# A nanobody against a lytic transglycosylase domain

The target is a lytic transglycosylase domain-containing protein from Acidithiobacillaceae.

Target sequence: MIPLPVCETAAAIYYHEPVIILRAIAKVEGGWRGARVQDANGTADHGLMQINSVWRPVLHREGWRMHSVQWHDCASTFVGAWILRQELNQAHNFWLGVAWYQSRNPVYGVPFAHKVYRAAQEITDGSKR

Starting nanobody, numbered sequentially like the target: QVQLQESGGGLVQPGGSLTLSCAASGYTFSNYIMGWFRQAPGKENEGVAAISTDGSYTTYADSVKGRFTISRDNAKDTVYLRMNSLKPEDTAIYYCASLRYLHGQGKITHYWGQGTQVTVSS

In silico complex, binder last:
Amino acid sequence: MIPLPVCETAAAIYYHEPVIILRAIAKVEGGWRGARVQDANGTADHGLMQINSVWRPVLHREGWRMHSVQWHDCASTFVGAWILRQELNQAHNFWLGVAWYQSRNPVYGVPFAHKVYRAAQEITDGSKR
Amino acid sequence: QVQLQESGGGLVQPGGSLTLSCAASGYTFSNYIMGWFRQAPGKENEGVAAISTDGSYTTYADSVKGRFTISRDNAKDTVYLRMNSLKPEDTAIYYCASLRYLHGQGKITHYWGQGTQVTVSS
């Protein structure tokens, strides 16, 4: 089992993303190893990074099985980081890209980005004790 | 047979400096991201610094930015951590780790070192 900090750090390096943002997203999503959380629209969120089943066809083309994303924190972290990179590349603004991780609909995405910002501050403040 | 061997740890006074080394063997070092991680007693493992395969991109924990420098020498299969302005809070076992992500295969390969103790105390 690869320790979660190794996965977070490597994914951050690989996708050129702040490690603290990956950790904050995981915290706000509230996922866990093996998680499968049903959504109202018939989809489900999987694993530590709460990867939505809508991504399944795209992930399969990229060599990922949703089972791995659900049950392995490192796979969930790398896939979550990859998804964030796709959204950041399409957005013109970093925090809009973070919002789009949750939803392109600003009713849902903007509050998510605010929660990620706050979680990142809380994680940073806690590590400085 | 893959080996990661850290060295360079020890006892140092606050404000002092140390350079850690991690020698790798048994695999193609230049294909792997390298990182330094630490664990203090009673605390969780923490990422300290990491460096891309070609050395062109680095990242640091906020707590060590400006004080620590990661580098690698792919000709010598070695990664380094130069630690300056050391504080008692830096006391921990330091581990090097390597990781390769095989994009398109969904495969992650990882190796972990034995650790070296760094103690910062007056």

Every structure and binding outcome here is a computed prediction, and none comes from measurement.

## Step 1: Position 102

The first substitution is L to R at position 102, a CDR3 site with no lasting target contact. The variant is level with the starting design by the score, so that design remains the template. R102 finds no steady partner either, which probably explains the indifference to charge.

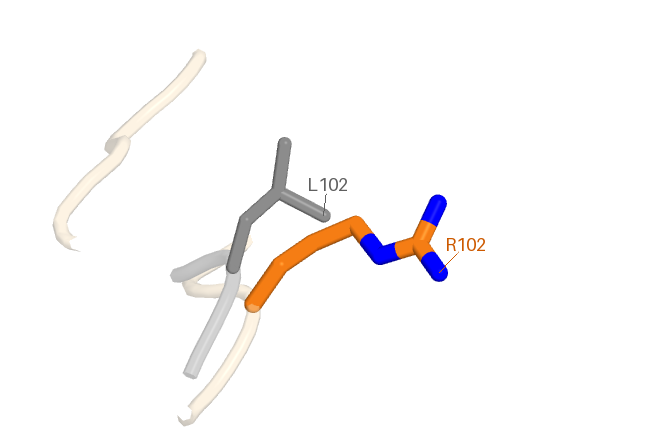
The L102R site, with no target residue near enough to draw; close-ups show old side chains in gray, new ones in orange and target residues in blue. These views use one predicted model apiece and draw its polar contacts as dashes; the text follows the consensus of the predictions, so the two can differ.

## Step 2: Position 108

I to V at position 108 shortens a CDR3 side chain resting against target I2, W64, C74 and F78. The variant is expected to be a weaker binder and is dropped. V108 no longer reaches W64, and binder L99 loses target F78, suggesting that this hydrophobic pocket needs isoleucine's extra carbon.

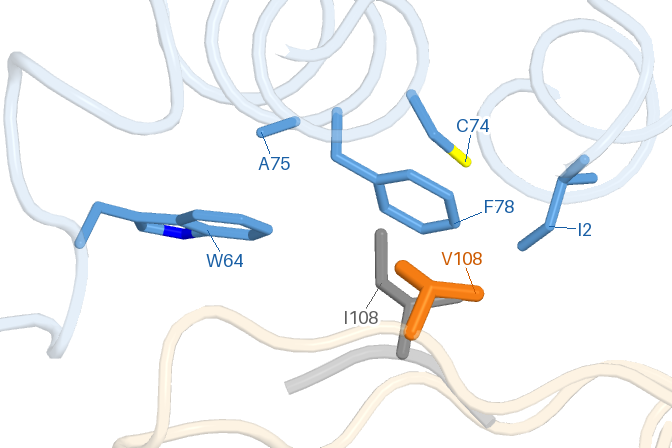
I108V beside target I2, W64, C74 and F78.

## Step 3: Positions 33 and 99

This step pairs I to T at position 33 with L to M at position 99. In CDR1, I33 touches target I13 and Y14, while L99 in CDR3 touches A10 and F78. The score hardly moves, and the template stays. T33 gives up Y14, M99 trades F78 for V6, and binder D62 gains a hydrogen bond to target T124. These changes may offset one another.

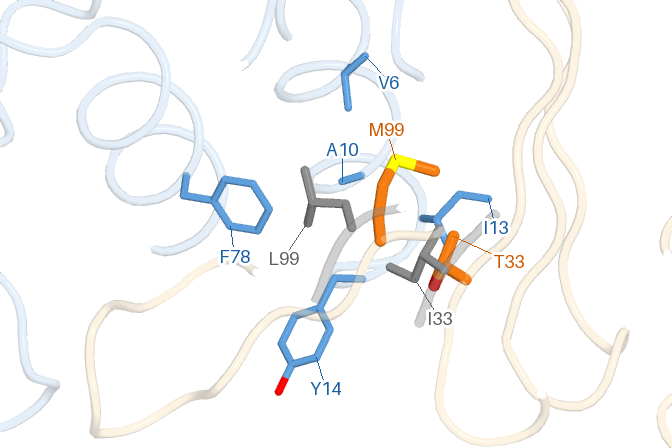
I33T and L99M with target V6, A10, I13, Y14 and F78.

## Step 4: Positions 57 and 104

Y to W at position 57 accompanies G to A at position 104. Y57, in CDR2, lies against target I13 and H16, and G104 shares a backbone hydrogen bond with target E62. The result is inferior by the score and is discarded. No reliable pose emerges, so either the larger ring or the loss of glycine's flexibility could be responsible.

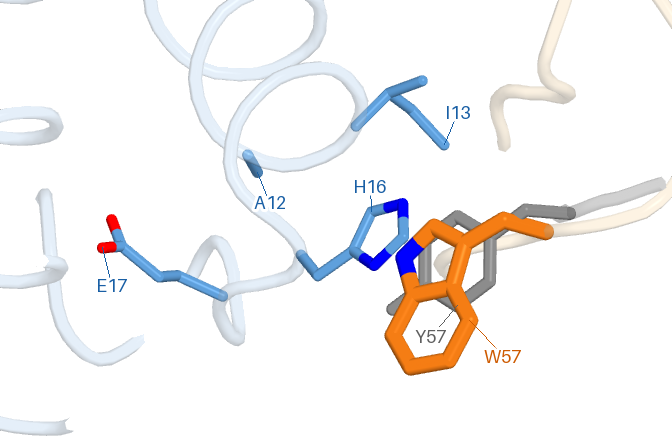
Y57W near target I13 and H16.

## Step 5: Positions 57 and 106

Y to K at position 57 replaces the ring against target I13 and H16, while G to T at position 106 alters a CDR3 residue bonded backbone to backbone with target G63. A much weaker binder is expected, and neither substitution is kept. The docking becomes uncertain. Branched threonine may disrupt the backbone pairing, though lysine could also contribute.

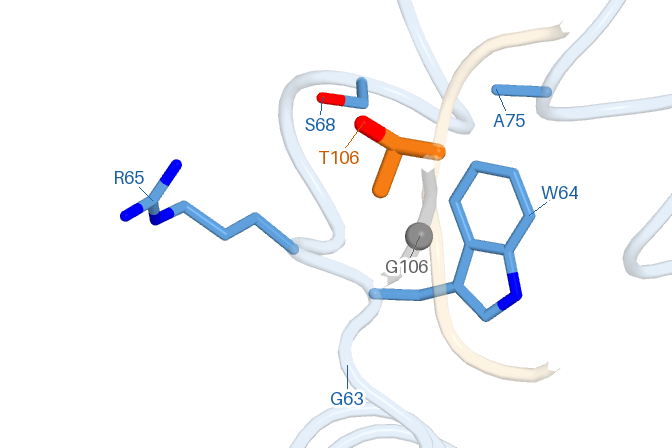
G106T laid onto the template's pose, near target G63 and W64.

## Step 6: Positions 59 and 99

T to I at position 59, a CDR2 residue touching target I13, joins L to M at position 99, which touches target A10 and F78. Expected binding is about the same, leaving the template in place. I59 adds target T9, and M99 again swaps F78 for V6. Methionine seems tolerable here, although it is not tested alone.

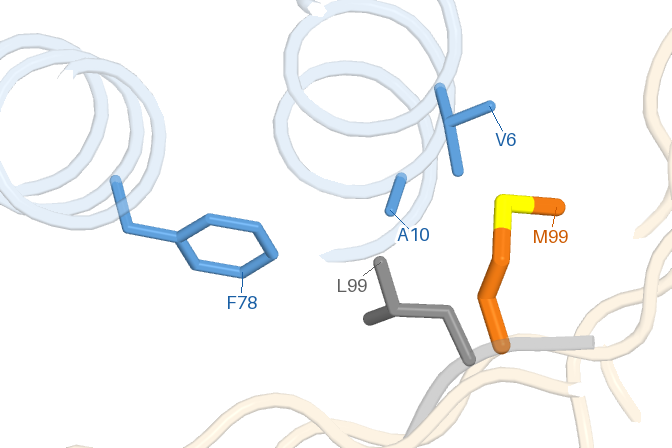
L99M among target V6, A10 and F78.

## Step 7: Positions 33 and 59

The substitutions are I to V at position 33, against target I13 and Y14, and T to N at position 59, against I13. This variant is expected to be a stronger binder and becomes the template. Both new residues keep their predecessors' partners, so the contacts neither explain the gain nor assign it to one substitution.

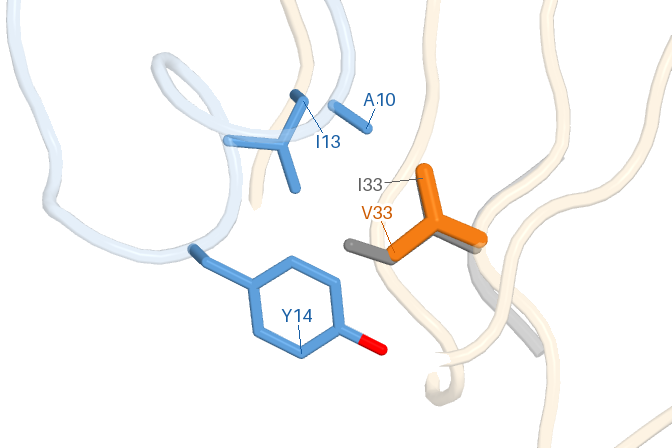
I33V beside target A10, I13 and Y14.

## Step 8: Position 110

H to F at position 110 changes a CDR3 ring lying on target I2, P3 and V6. Superior by the score, the variant takes over as the template. F110 keeps all three partners, and framework W112 now reaches target P3. A nonpolar ring probably suits this greasy patch better than histidine, whose nitrogens are costly to bury.

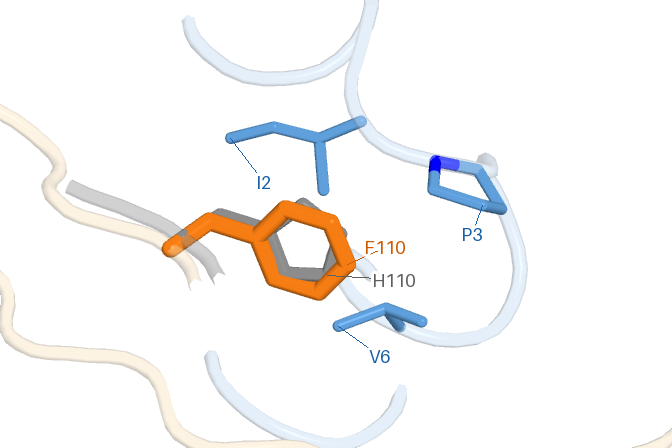
H110F against target I2, P3 and V6.

## Step 9: Positions 57 and 101

Y to R at position 57 comes with Y to L at position 101. Y57 touches target I13 and H16. Y101, in CDR3, contacts target Y14, Y15, W64 and F78, with hydrogen bonds to Y15 and W64 and a backbone bond to Y14. The pair is expected to yield a stronger binder, and both enter the template.

R57 keeps H16 and hydrogen-bonds to the backbone of I13. L101 retains the backbone bond and the packing against Y14, W64 and F78, but loses Y15 and the bond to W64. Binder V33, N45 and A50 gain target A10, P5 and T9 respectively. Closer seating along that helix may explain the gain, which belongs to the pair.

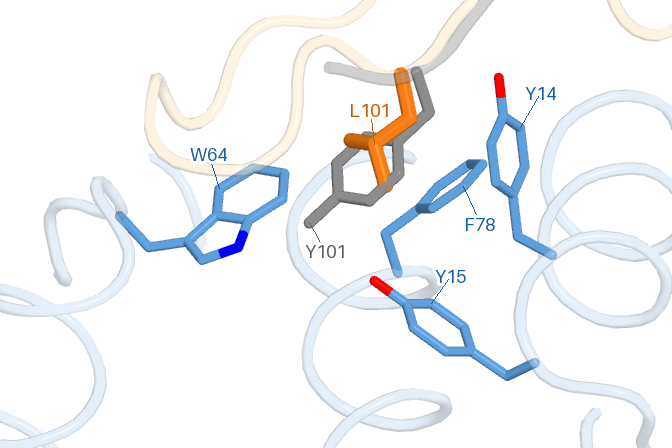
Y101L among target Y14, Y15, W64 and F78.

## Step 10: Position 100

R to P at position 100 affects a CDR3 residue that only grazes target Y14. The variant is far inferior by the score and is rejected. It has no dependable pose. Proline restricts the backbone and removes its amide hydrogen, which may distort the loop between binder L99 and L101.

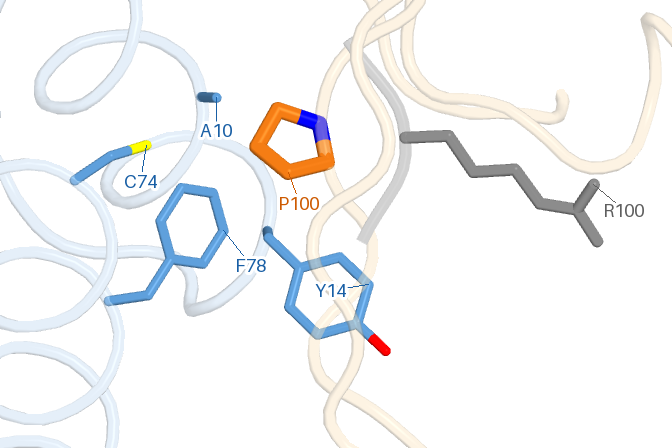
R100P near target A10, Y14 and F78.

## Step 11: Position 57

R to Q at position 57 replaces a residue that touches target H16 and bonds to the backbone of I13. The two designs are comparable by the score, and R57 stays. Q57 contacts both partners and hydrogen-bonds to H16 instead, so positive charge appears unnecessary.

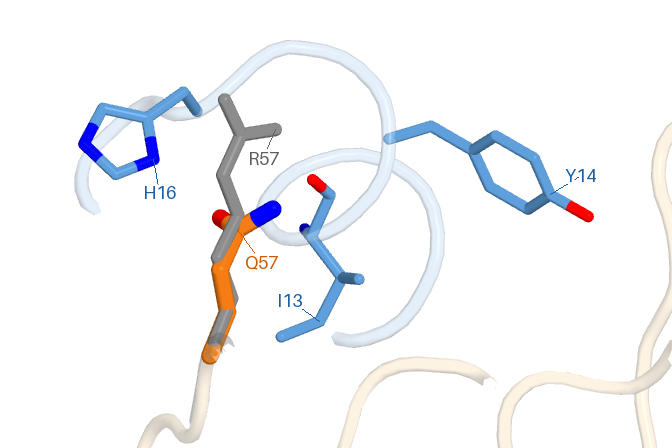
R57Q beside target I13, Y14 and H16.

## Step 12: Positions 99 and 100

L to W at position 99, against target A10 and F78, is combined with R to L at position 100, which brushes target Y14. The outcome is expected to be a much weaker binder, and the template holds. W99 adds Y14, L100 has no steady partner, and the pose shifts, parting binder V33, F37 and N45 from target A10, P3 and P5. Tryptophan may pry the surfaces apart, though losing arginine could also matter.

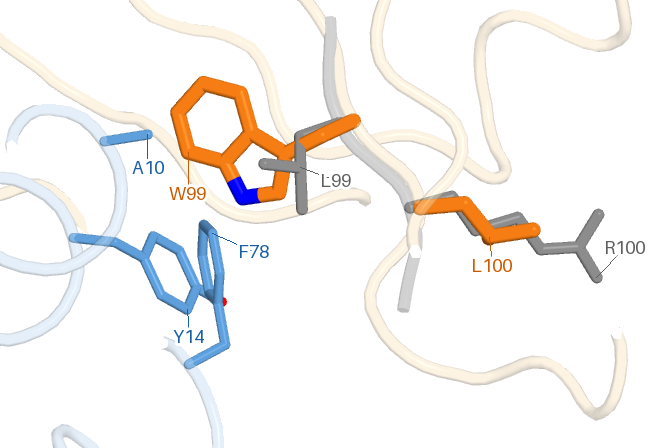
L99W and R100L near target A10, Y14 and F78, with the old binder laid onto the new pose.

## Step 13: Position 106

G to W at position 106 puts a large ring where the backbone pairs with target G63. By the score this is inferior, and glycine is retained. W106 lies against target E62, G63 and W64, but the backbone hydrogen bond disappears. The added packing apparently cannot replace glycine's close approach.

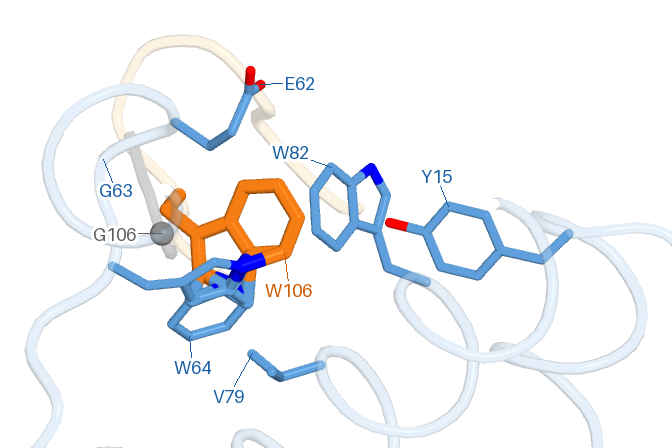
G106W near target E62, G63 and W64.

## Step 14: Positions 106 and 110

G to A at position 106, the partner of target G63, accompanies F to R at position 110, on target I2, P3 and V6. Expected binding is far weaker, so both are discarded. No trustworthy pose remains. A methyl group may hinder the backbone pairing, and a charge is a poor match for the nonpolar patch.

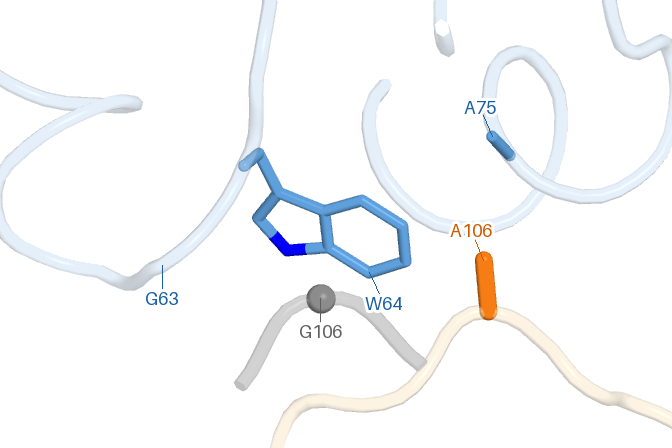
G106A laid onto the template's pose, near target G63 and W64.

## Step 15: Positions 52 and 101

S to Q at position 52 lengthens a CDR2 residue that skims target I13. L to Y at position 101 restores the original ring against target Y14, W64 and F78. The variant is much inferior by the score and is set aside. Q52 contacts I13, and Y101 regains its hydrogen bonds to Y15 and W64, but binder V33 loses target A10, and binder A50 loses T9 and I13. Either larger residue could be lifting the nanobody off the helix.

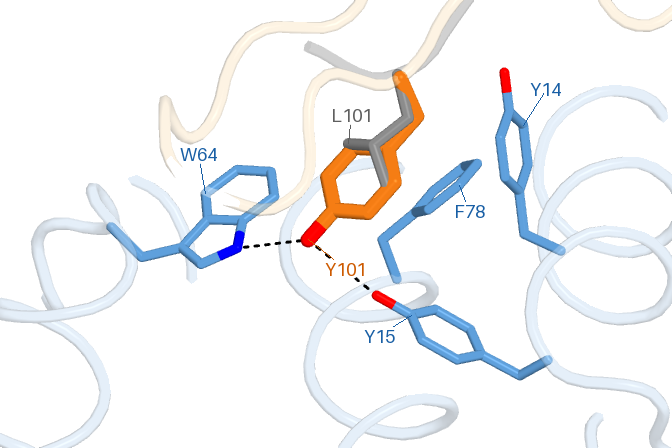
L101Y among target Y14, Y15, W64 and F78.

## Step 16: Positions 59 and 106

N to I at position 59 is paired with G to Y at position 106. In the current template, N59 bonds to the backbone of target T9 and touches I13 and V19, while G106 pairs with target G63. This is expected to be a much weaker binder and is not adopted. I59 touches T9 and I13, Y106 only brushes G63 and W64, and both hydrogen bonds vanish. Since I59 is tolerated in step 6, on an earlier template, tyrosine is the likelier cause.

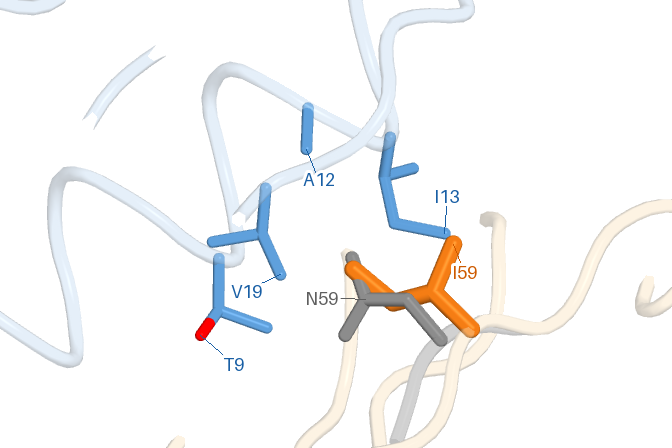
N59I near target T9, I13 and V19.

## Step 17: Positions 33 and 108

V to I at position 33 enlarges a residue touching target A10, I13 and Y14. I to T at position 108 puts a hydroxyl among target I2, W64, C74 and F78. The pair is far inferior by the score, leaving the template unchanged. The pose cannot be assigned with confidence. A short polar residue plausibly suits that pocket poorly, though I33 may share the blame.

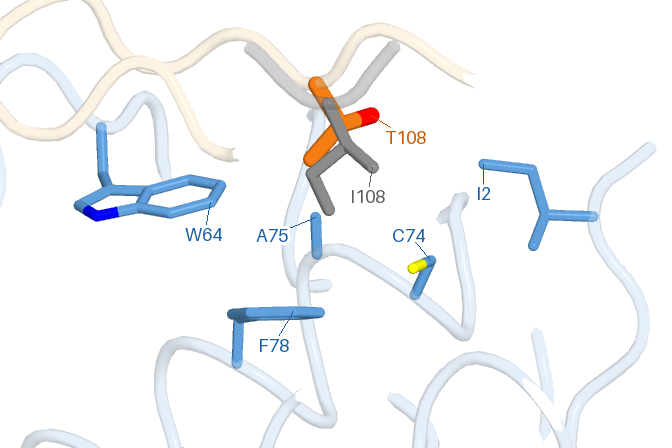
I108T among target I2, W64, C74 and F78.

## Step 18: Position 110

F to L at position 110 removes the ring covering target I2, P3 and V6. A weaker binder is expected, so F110 stays. L110 keeps P3 and V6, but both it and binder I108 lose target I2. Leucine seems too small to span the patch.

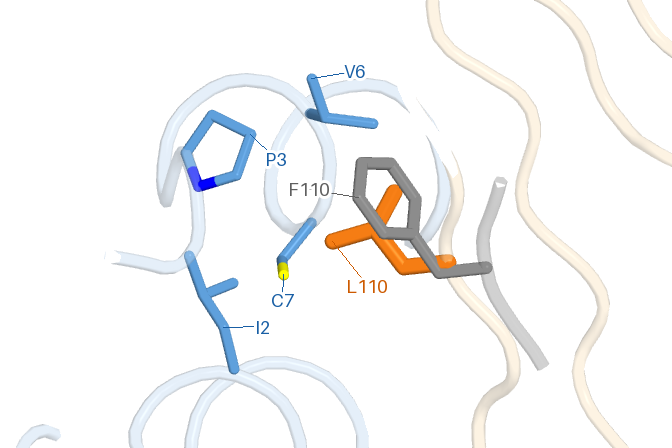
F110L beside target I2, P3 and V6.

## What the target favors

The best design is the template from step 9, carrying V33, R57, N59, L101 and F110. It has a confidently predicted interface and is expected to be a much stronger binder than the starting nanobody.

Final sequence: QVQLQESGGGLVQPGGSLTLSCAASGYTFSNYVMGWFRQAPGKENEGVAAISTDGSRTNYADSVKGRFTISRDNAKDTVYLRMNSLKPEDTAIYYCASLRLLHGQGKITFYWGQGTQVTVSS

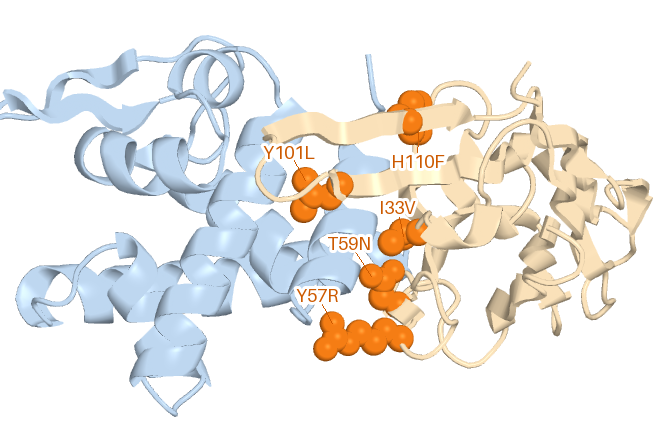
The final complex, with the target pale blue, the binder pale orange and the side chains that differ from the start as orange spheres.

The predictions favor well-fitted hydrophobic side chains in CDR3: leucines at 99 and 101 around target F78, isoleucine at 108 against target I2, W64, C74 and F78, and phenylalanine at 110 over target I2, P3 and V6. Binder V33, F37, N45 and A50 line the target's first helix, while polar residues at 57 (arginine or glutamine) and 59 (asparagine) supply hydrogen bonds beside it. Binder G104 and G106 pair with the backbone of target E62 and G63, and every variant replacing either glycine fares worse.

Single substitutions argue against proline at binder position 100, tryptophan at 106 and smaller side chains at 108 or 110. Paired ones add caution about bulk at 52, 99 and 101, polarity at 108 and charge at 110. Overall, the predictions favor close seating on the helix and intact backbone pairing over contacts gained through larger side chains.